A proline in a surface loop of the target, flagellin modification protein FlmC from Pseudomonadota, is where side chains from helices 2 and 3 of a 92-residue minibinder converge. The site extends from this largely nonpolar loop onto neighbouring helices, including a polar, charged patch near the target's C-terminus.

Target sequence: MSYKVFIQARMSSNRLPGKVLMPFGGKPIIRHVVDAARLDRAVVLTSLEPSDDPLVAYLKAEGITYFRGSLNDVYGRFCDAINHYNLTWVMRICADSPLIPAHLLRAMENIERGDADIITNVHPRSFPKGHSVEIIRAQTMLDVSDDQLTDADREHVTPYFYRNADRFKIISVTQPTDMSDQDMAVDTREDYDRLNSMSGTKILYDPARWEVS

Starting binder sequence: SKLMKLEKIVEKMLKDVDDLYKPIMKYAKYMVKEAFEAEDDPEEMEILLEQLLQILEGVEEQMEKYGIKDEKIKKMIELVKEILEEVREELQ

This is the structural model for those sequences.
């Protein structure tokens, strides 16, 4: 079984350009996310645009695996990377969540997948924004034809599946403490400043209390 | 020009700066180049310079948090603000 953690990233963010390379607690934001995913599992998916060359230079220098593709067709970039690495499963996580706990990713990985298409903690939400974890059967993504995807689906990847949830086997993961109104992602300068002010605090999730349905 | 001064300062900073800041400052250098290429488009230049200012101010705040005082980044911030003021005058 071939499996990788996909971390989609681009420097051309509208609200805080270059955020994935901004320093956070002694290393760039992207490095916190790669470390949580583990170096031997992580693939940073970025674009072929020149604006992403500084990101690629950093990834190369640090020995972090990366894959370049279309800036706006992120769905297509995922499919190309799946085929390139001959994967059967992928985990999708946010590049802009420097406080994402490794134990969250490990607990999601341990959920029995069976014949599911997706295992997800965002449908419905009970985890903070930015701590989204979506484990997707690679063939499920590859089987969707291009004419079924809107431009928004291409950019955001998983809305297609949730909009068509009756056609897919989705395992939903929720926790009893509803944290869905908390924002742990860096989107704006204000987010960056706020999260930097948190004194090494990571949310401790309790998988024994999760509801897996 | 002030953009030429900005480019020279970012180059000097990249030679000496701690490795933690090199990746984001390489992106700042890319942004300065983009601003050069947009000199004839004040609307695009304003967008690029506002974005660059956010990067530089974020980096400066992080440096100060760790007790690092860097005069180059302060000068870059001053120059970006001056150029922004000039660009905004053209847009009125």
């Amino acid at each position: 079984m071939s499996y990788k953690v996909f971390i989609q990233a681009r420097m051309s963010s509208n609200r805080l350009p270059g955020k994935v390379l901004m320093p956070f607690g002694g290393k760039p934001i992207i490095r916190h996310v790669v470390d949580a995913a583990r170096l031997d599992r992580a693939v940073v998916l970025t674009s072929l645009e020149p604006s992403d060359d500084p990101l690629v230079a950093y990834l190369k220098a640090e020995g972090i695996t990366y894959f370049r593709g279309s800036l706006n067709d992120v769905y297509g970039r995922f499919c190309d990377a799946i085929n390139h690495y001959n994967l059967t499963w992928v985990m999708r996580i946010c590049a802009d969540s420097p406080l994402i706990p490794a134990h969250l990713l490990r607990a999601m990985e341990n959920i029995e997948r069976g014949d599911a298409d997706i295992i997800t903690n965002v449908h419905p939400r009970s985890f903070p924004k930015g701590h989204s974890v979506e484990i997707i059967r690679a063939q499920t993504m590859l089987d969707v034809s291009d004419d079924q995807l809107t431009d928004a689906d291409r950019e955001h990847v998983t809305p297609y599946f949730y909009r068509n949830a009756d056609r897919f086997k989705i395992i939903s993961v929720t926790q009893p403490t509803d944290m869905s109104d908390q924002d742990m992602a860096v989107d704006t300068r204000e987010d960056y400043d706020r999260l930097n002010s948190m004194s090494g605090t990571k949310i401790l999730y309790d998988p024994a209390r999760w509801e897996v349905s | 020009s002030k953009l030429m001064k900005l480019e020279k300062i970012v180059e000097k900073m990249l030679k000496d700066v701690d490795d933690l800041y090199k990746p984001i400052m390489k992106y700042a250098k890319y942004m300065v180049k983009e601003a050069f290429e947009a000199e004839d488009d004040p609307e695009e230049m304003e967008i690029l310079l506002e974005q660059l200012l956010q990067i530089l101010e974020g980096v400066e705040e992080q440096m100060e948090k760790y007790g690092i005082k860097d005069e180059k980044i302060k000068k870059m911030i001053e120059l970006v603000k001056e150029i922004l003021e000039e660009v905004r005058e053209e847009l009125q």

All structures and outcomes here are computed, and none has been confirmed by experiment.

## Candidate 1: Q62A

Binder Gln62, on helix 3, rests against that proline, target Pro23, and hydrogen bonds to target Asn196. With Q62A, predicted affinity is much lower. Alanine only grazes target Pro23, Tyr192 and Asn196, and binder Val59 loses contact with target Met22. A methyl group probably offers too little reach and polarity here. The starting design remains the running best.

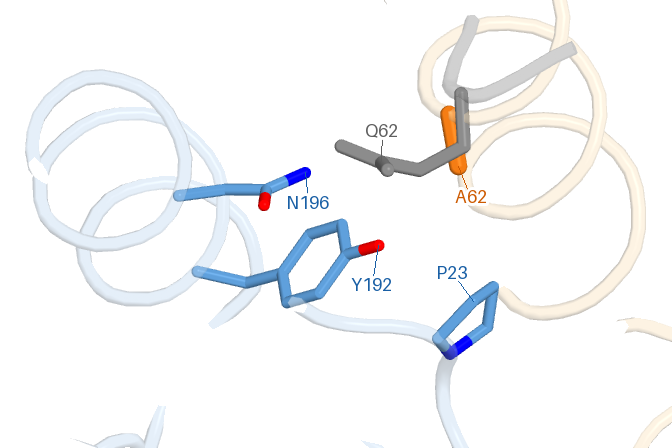
Q62A beside target Pro23, Tyr192 and Asn196, with the old side chain gray, the new one orange and target residues blue. Here and below, any dashes link polar atoms that lie close in one sampled model; some don't hold up in repeat predictions, and the text doesn't count them.

## Candidate 2: L20T

L20T puts a small polar residue on helix 2, where binder Leu20 lies against target Pro23, Gly26 and Lys27. The modelled interaction is essentially unchanged, and the substitution is not kept. Threonine contacts only target Gly26 and hydrogen bonds to its backbone. Either that bond offsets the lost packing, or the leucine contributes little to begin with.

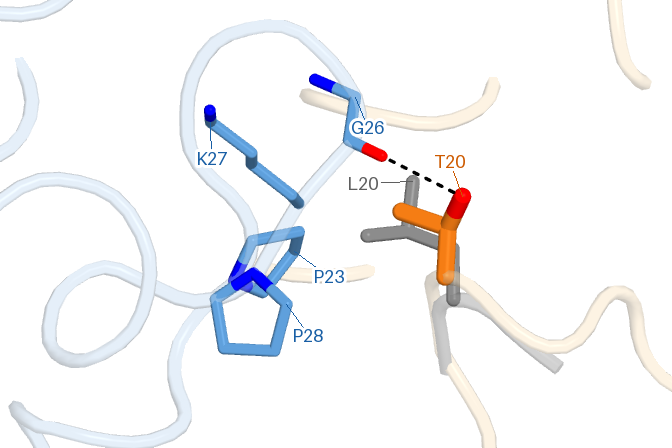
L20T with target Pro23, Gly26, Lys27 and Pro28.

## Candidate 3: P23I

The binder has its own Pro23, in helix 2, nestled against target Leu21 and Tyr58. P23I is predicted to impair binding severely and is dropped. The candidate has no reliable placement on the target, so its contacts cannot be read. The branched isoleucine may not fit where the compact ring sits, or the proline may shape the helix in a way the interface needs.

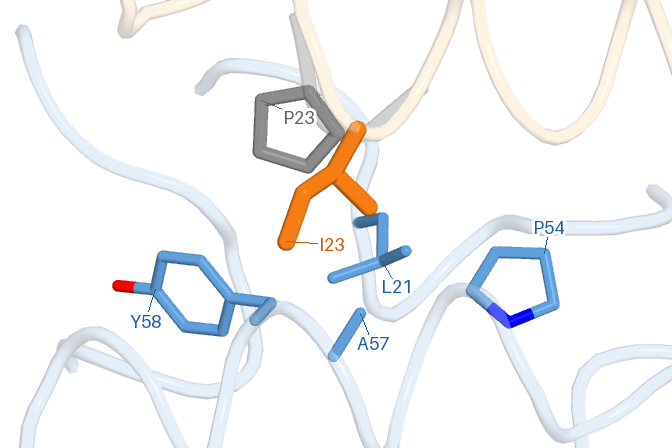
P23I laid onto the earlier design's pose, with target Leu21, Pro54, Ala57 and Tyr58.

## Candidate 4: V59F

V59F enlarges binder Val59, a helix 3 residue in hydrophobic contact with target Met22. The modelled interaction gets far weaker, so valine stays. No dependable bound arrangement emerges. Aromatic rings often pair well with methionine, but this gap plausibly has room only for a smaller side chain.

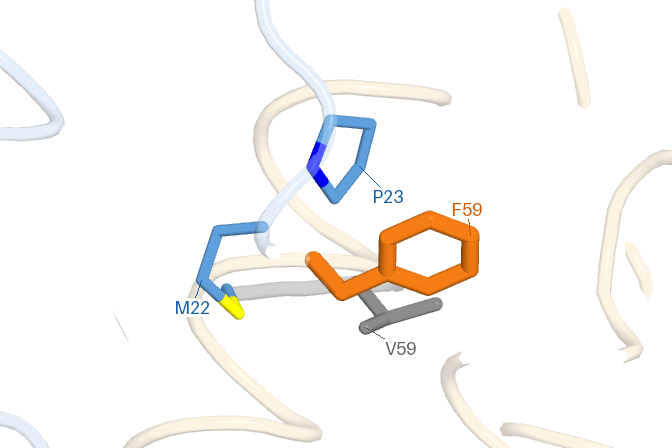
V59F superimposed on the earlier design's pose, near target Met22 and Pro23.

## Candidate 5: L20Y

Binder Leu20, which touches target Pro23, Gly26 and Lys27, becomes aromatic in L20Y. This is expected to reduce affinity sharply and is not carried forward. Tyrosine keeps those neighbours and adds a hydrogen bond to the backbone of target Gly26. Elsewhere, however, binder Ile24 parts from target Gly18 and binder Val59 from target Met22. The bulky ring may shift the binder enough to loosen more valuable packing.

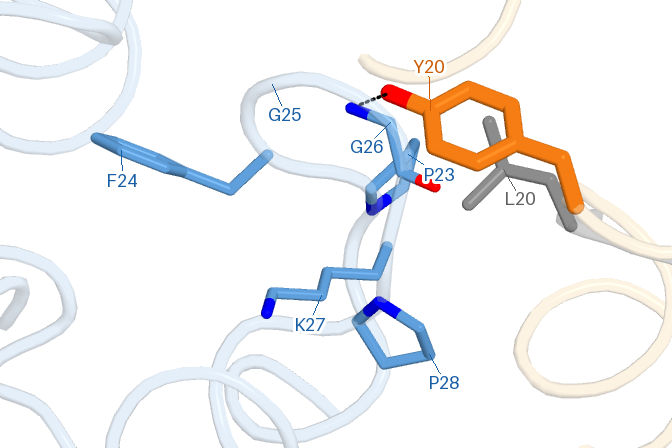
L20Y alongside the target loop from Pro23 to Lys27.

## Candidate 6: Y21P

Y21P replaces binder Tyr21, which leans on target Pro23 from helix 2. Predicted affinity is far lower, and the running best stands. The candidate's position on the target is uncertain. Proline removes an aromatic surface along with the backbone amide hydrogen that a helix normally uses, so lost packing and a distorted helix are both possible causes.

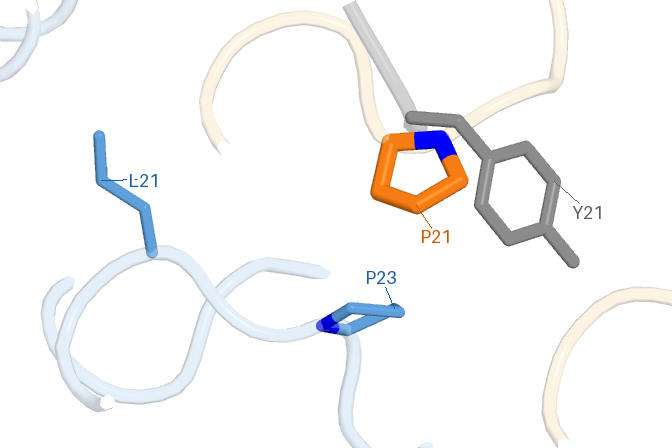
Y21P laid onto the earlier design's pose, with target Leu21 and Pro23.

## Candidate 7: I24Y

From helix 2, binder Ile24 fits against target Gly18, Leu21 and Met22. The substitution I24Y makes the modelled interaction much weaker and is discarded. The resulting complex is too uncertain to interpret in detail. Isoleucine appears well matched to this nonpolar stretch of loop, where tyrosine would need extra space and a partner for its hydroxyl.

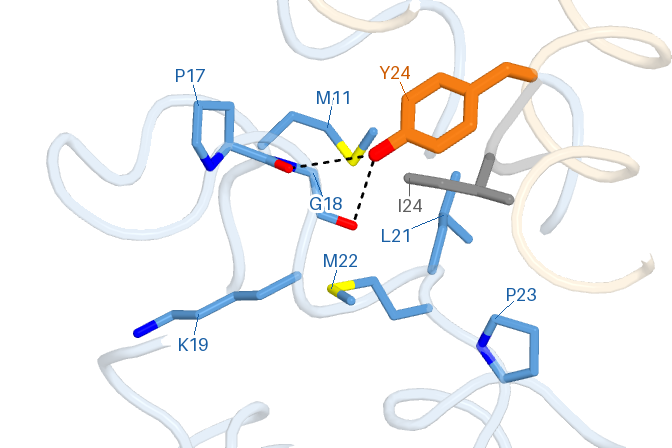
I24Y among target Met11, Pro17, Gly18, Leu21 and Met22.

## Candidate 8: Y27T

Binder Tyr27, also on helix 2, contacts target Met11, Pro17, Gly18 and Pro54 and hydrogen bonds to the Met11 backbone. Y27T is predicted to impair binding greatly, leaving the running best as it is.

Threonine reaches only target Met11. Binder Ile24 trades target Gly18 for Pro23, and binder Tyr30 loses target Pro50, although binder Gln62 gains a hydrogen bond to the backbone of target Gly25. The ring seems to span a surface that a short side chain cannot cover.

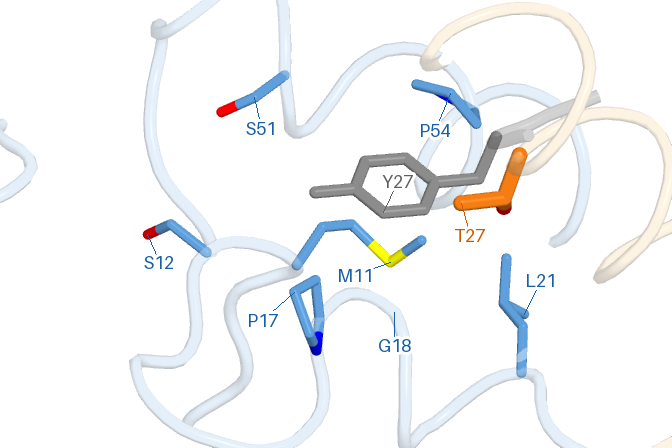
Y27T with target Met11, Pro17, Gly18 and Pro54.

## Candidate 9: L20G

L20G removes the binder side chain that lies along target Pro23, Gly26 and Lys27. Predicted affinity hardly moves, and leucine is retained. Glycine just brushes those residues and target Pro28. Binder Pro23 gains contact with target Pro28 and binder Ile24 with target Pro23, while binder Tyr27 loses its hydrogen bond to target Met11. Taken with threonine and tyrosine, this suggests that position 20 tolerates losing bulk much better than gaining it.

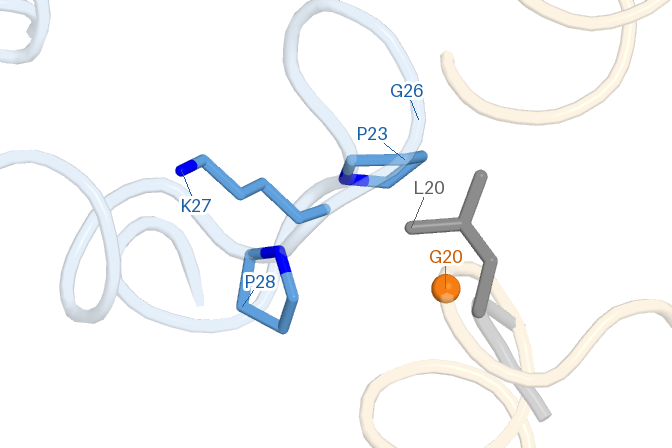
L20G next to target Pro23, Gly26, Lys27 and Pro28.

## Candidate 10: Y27I

Y27I puts an aliphatic side chain in place of binder Tyr27, which sits among target Met11, Pro17, Gly18 and Pro54. The modelled interaction weakens drastically, and the substitution is set aside. The binder cannot be placed with confidence. Hydrophobicity alone appears insufficient, since isoleucine, like threonine, branches close to the backbone and lacks a ring's reach and flat face.

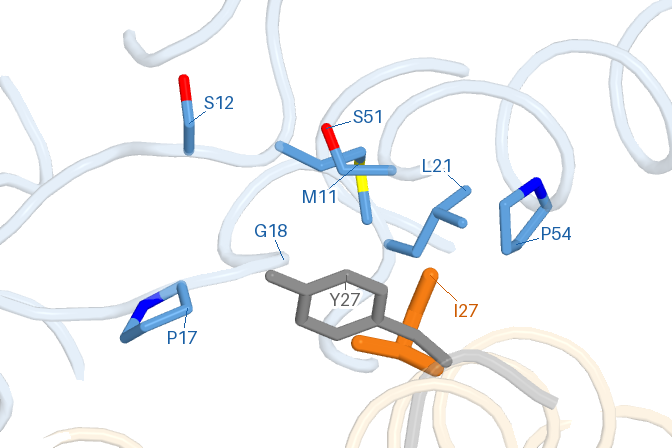
Y27I amid target Met11, Pro17, Gly18 and Pro54.

## Candidate 11: I55Y

Binder Ile55 meets target Pro17 from helix 3, and I55Y gives it a phenol ring. The substitution is expected to reduce affinity substantially, so the starting design is still the running best. There is no trustworthy pose to inspect. Tyrosine can stack on proline, but here it may be too large to fit between the helix and the target loop.

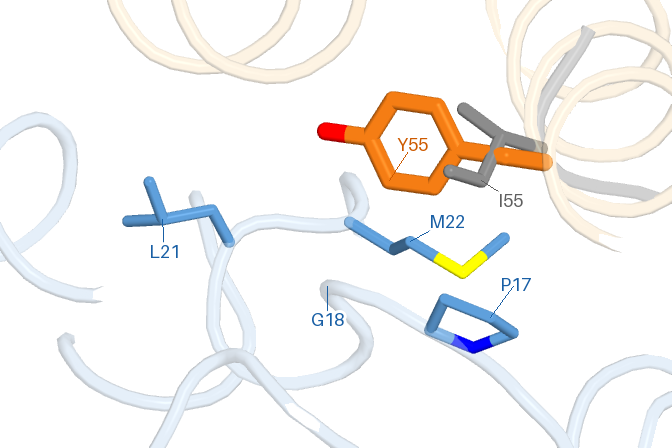
I55Y with target Pro17, Gly18, Leu21 and Met22.

## Candidate 12: Y27F

Y27F removes the hydroxyl from binder Tyr27, the residue that hydrogen bonds to the backbone of target Met11 and packs with Met11, Pro17, Gly18 and Pro54. Predicted affinity is higher, and this candidate becomes the running best.

Phenylalanine gives up the hydrogen bond but keeps all the packing partners, and a backbone hydrogen bond appears between binder Gln54 and target Arg189. Set beside threonine and isoleucine, the result points to the aromatic ring as the important feature. In these mostly nonpolar surroundings, stripping water from the hydroxyl may cost more than its bond repays.

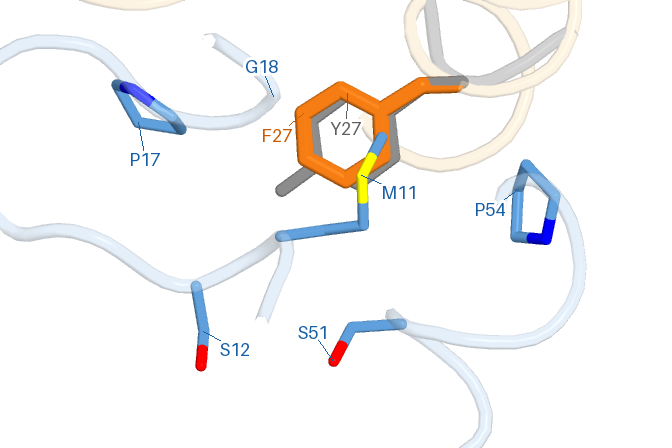
Y27F with target Met11, Ser12, Pro17, Gly18, Ser51 and Pro54.

## Candidate 13: Q62D

In the running best, binder Gln62 lies against target Pro23 and Tyr192, without its earlier hydrogen bond to Asn196. Q62D shortens the side chain and makes it acidic. It is predicted to improve binding and joins Y27F in the running best.

Aspartate stays against target Pro23 and hydrogen bonds to Asn196. Binder Lys65 gains a hydrogen bond to target Ser199, while the backbone bond between binder Gln54 and target Arg189 disappears. A short carboxylate may hold an acceptor near Asn196 more steadily than flexible glutamine does, whereas alanine's side chain offers no acceptor at all.

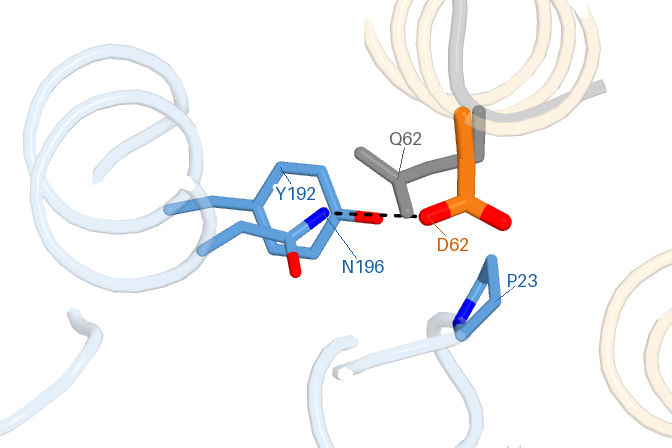
Q62D beside target Pro23, Tyr192 and Asn196.

## Candidate 14: I55F

Binder Ile55 now only skims target Pro17 and Met22, and I55F supplies a larger hydrophobic group. Predicted affinity is much lower than for the running best, which keeps its isoleucine.

The new ring makes only glancing contact with target Pro17. Binder Phe27, Gln51 and Gln54 lose their packing with target Pro54, Pro17 and Arg189, respectively. Meanwhile binder Lys26 reaches target Pro54, and binder Asp62 both touches and hydrogen bonds to target Tyr192. These scattered changes suggest that the ring pushes the binder into a poorer fit.

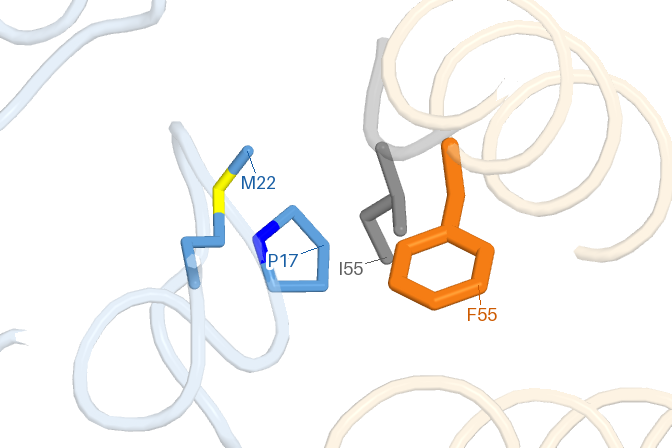
I55F near target Pro17 and Met22.

## Candidate 15: I55W

I55W brings an indole to the same binder position, in place of isoleucine's light contact with target Pro17 and Met22. The modelled interaction gets far weaker, and the candidate is dropped. No convincing bound pose is found. Tyrosine, phenylalanine and tryptophan all fare badly here, which suggests that sparse contact with the target need not mean spare room.

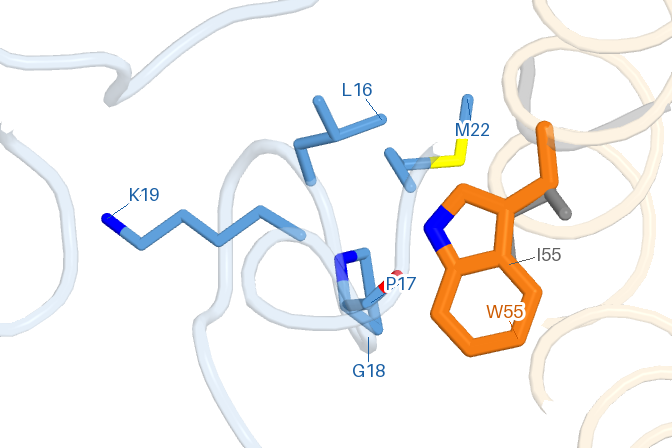
I55W overlaid on the earlier design's pose, with target Leu16, Pro17, Gly18, Lys19 and Met22.

## Candidate 16: Y66N

Binder Tyr66, on helix 3, lightly brushes target Gly25 and Gly26. With Y66N, predicted affinity stays about level, and the substitution is not adopted. Asparagine makes no persistent contact with the target, so the ring's marginal contact probably adds little.

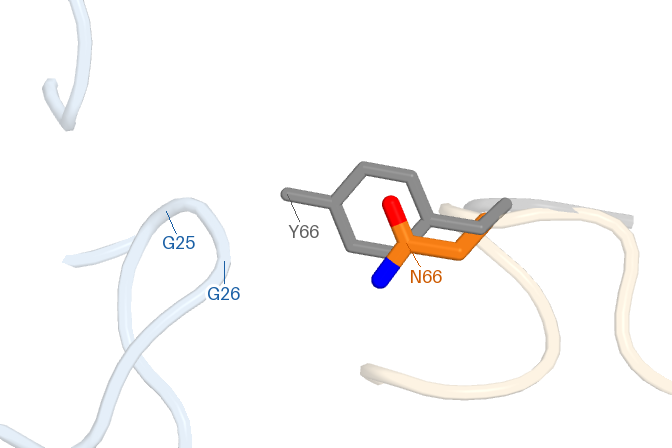
Y66N with target Gly25 and Gly26.

## Candidate 17: K8E

K8E reverses the charge of binder Lys8, a helix 1 residue with no lasting target contact. The modelled interaction is about as strong as before, and lysine stays. Glutamate finds no partner on the target either, presumably because it lies too far from the site.

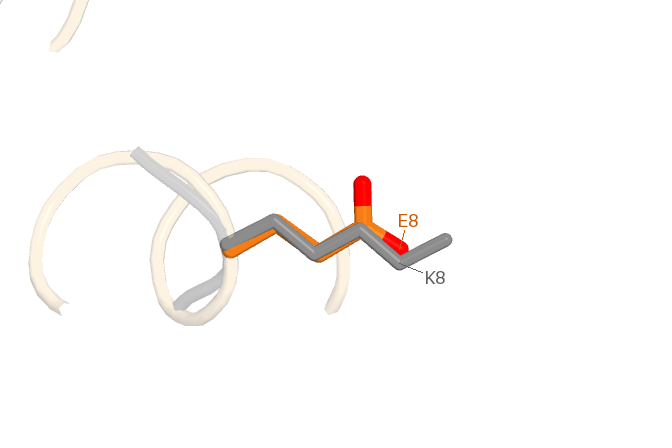
K8E on the binder, with no target residue close enough to draw.

## Candidate 18: K74E

On helix 4, binder Lys74 has no consistent contact with the target, and K74E turns it acidic. This is expected to leave affinity much the same, and the running best is unchanged. Glutamate is likewise unengaged, which fits a position outside the binding face.

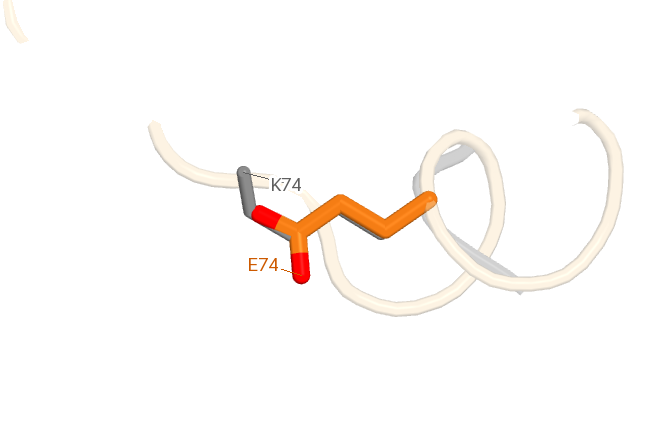
K74E on the binder, with no target residue within drawing range.

## The overall best design

Candidate 13 is the overall best. It carries Y27F and Q62D, has a confidently modelled interface, and has higher predicted affinity than the starting design.

Final binder sequence: SKLMKLEKIVEKMLKDVDDLYKPIMKFAKYMVKEAFEAEDDPEEMEILLEQLLQILEGVEEDMEKYGIKDEKIKKMIELVKEILEEVREELQ

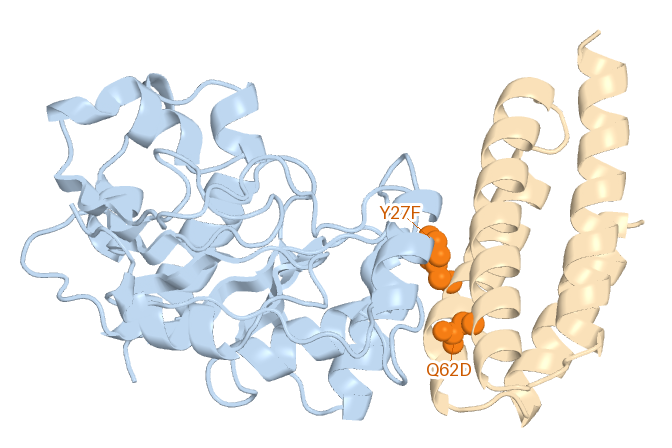
The final complex, with the target pale blue, the binder pale orange and the side chains from Y27F and Q62D as orange spheres.

## What FlmC wants from a binder

The predictions favor a closely fitted nonpolar face on helix 2. Binder position 27 does best with phenylalanine, whose ring covers target Met11, Pro17, Gly18 and Pro54. Beside it, binder Ile24 fits target Gly18, Leu21 and Met22, compact binder Pro23 meets target Leu21 and Tyr58, and aromatic binder Tyr21 rests on target Pro23.

On helix 3, they favor modest aliphatic side chains, Ile55 and Val59, near target Pro17 and Met22, and a short hydrogen bond acceptor, Asp62, facing target Asn196. In the final model, binder Glu57 and Glu61 also form salt bridges with target Arg189, and binder Lys65 hydrogen bonds to target Ser199 and the Asn196 backbone, though no substitution tests these residues.

Smaller residues at binder positions 20 and 66, and charge reversals at 8 and 74, make little predicted difference. The predictions argue against aromatic bulk at 20, 24, 55 and 59, proline at 21, isoleucine at 23, alanine at 62, and loss of the ring at 27.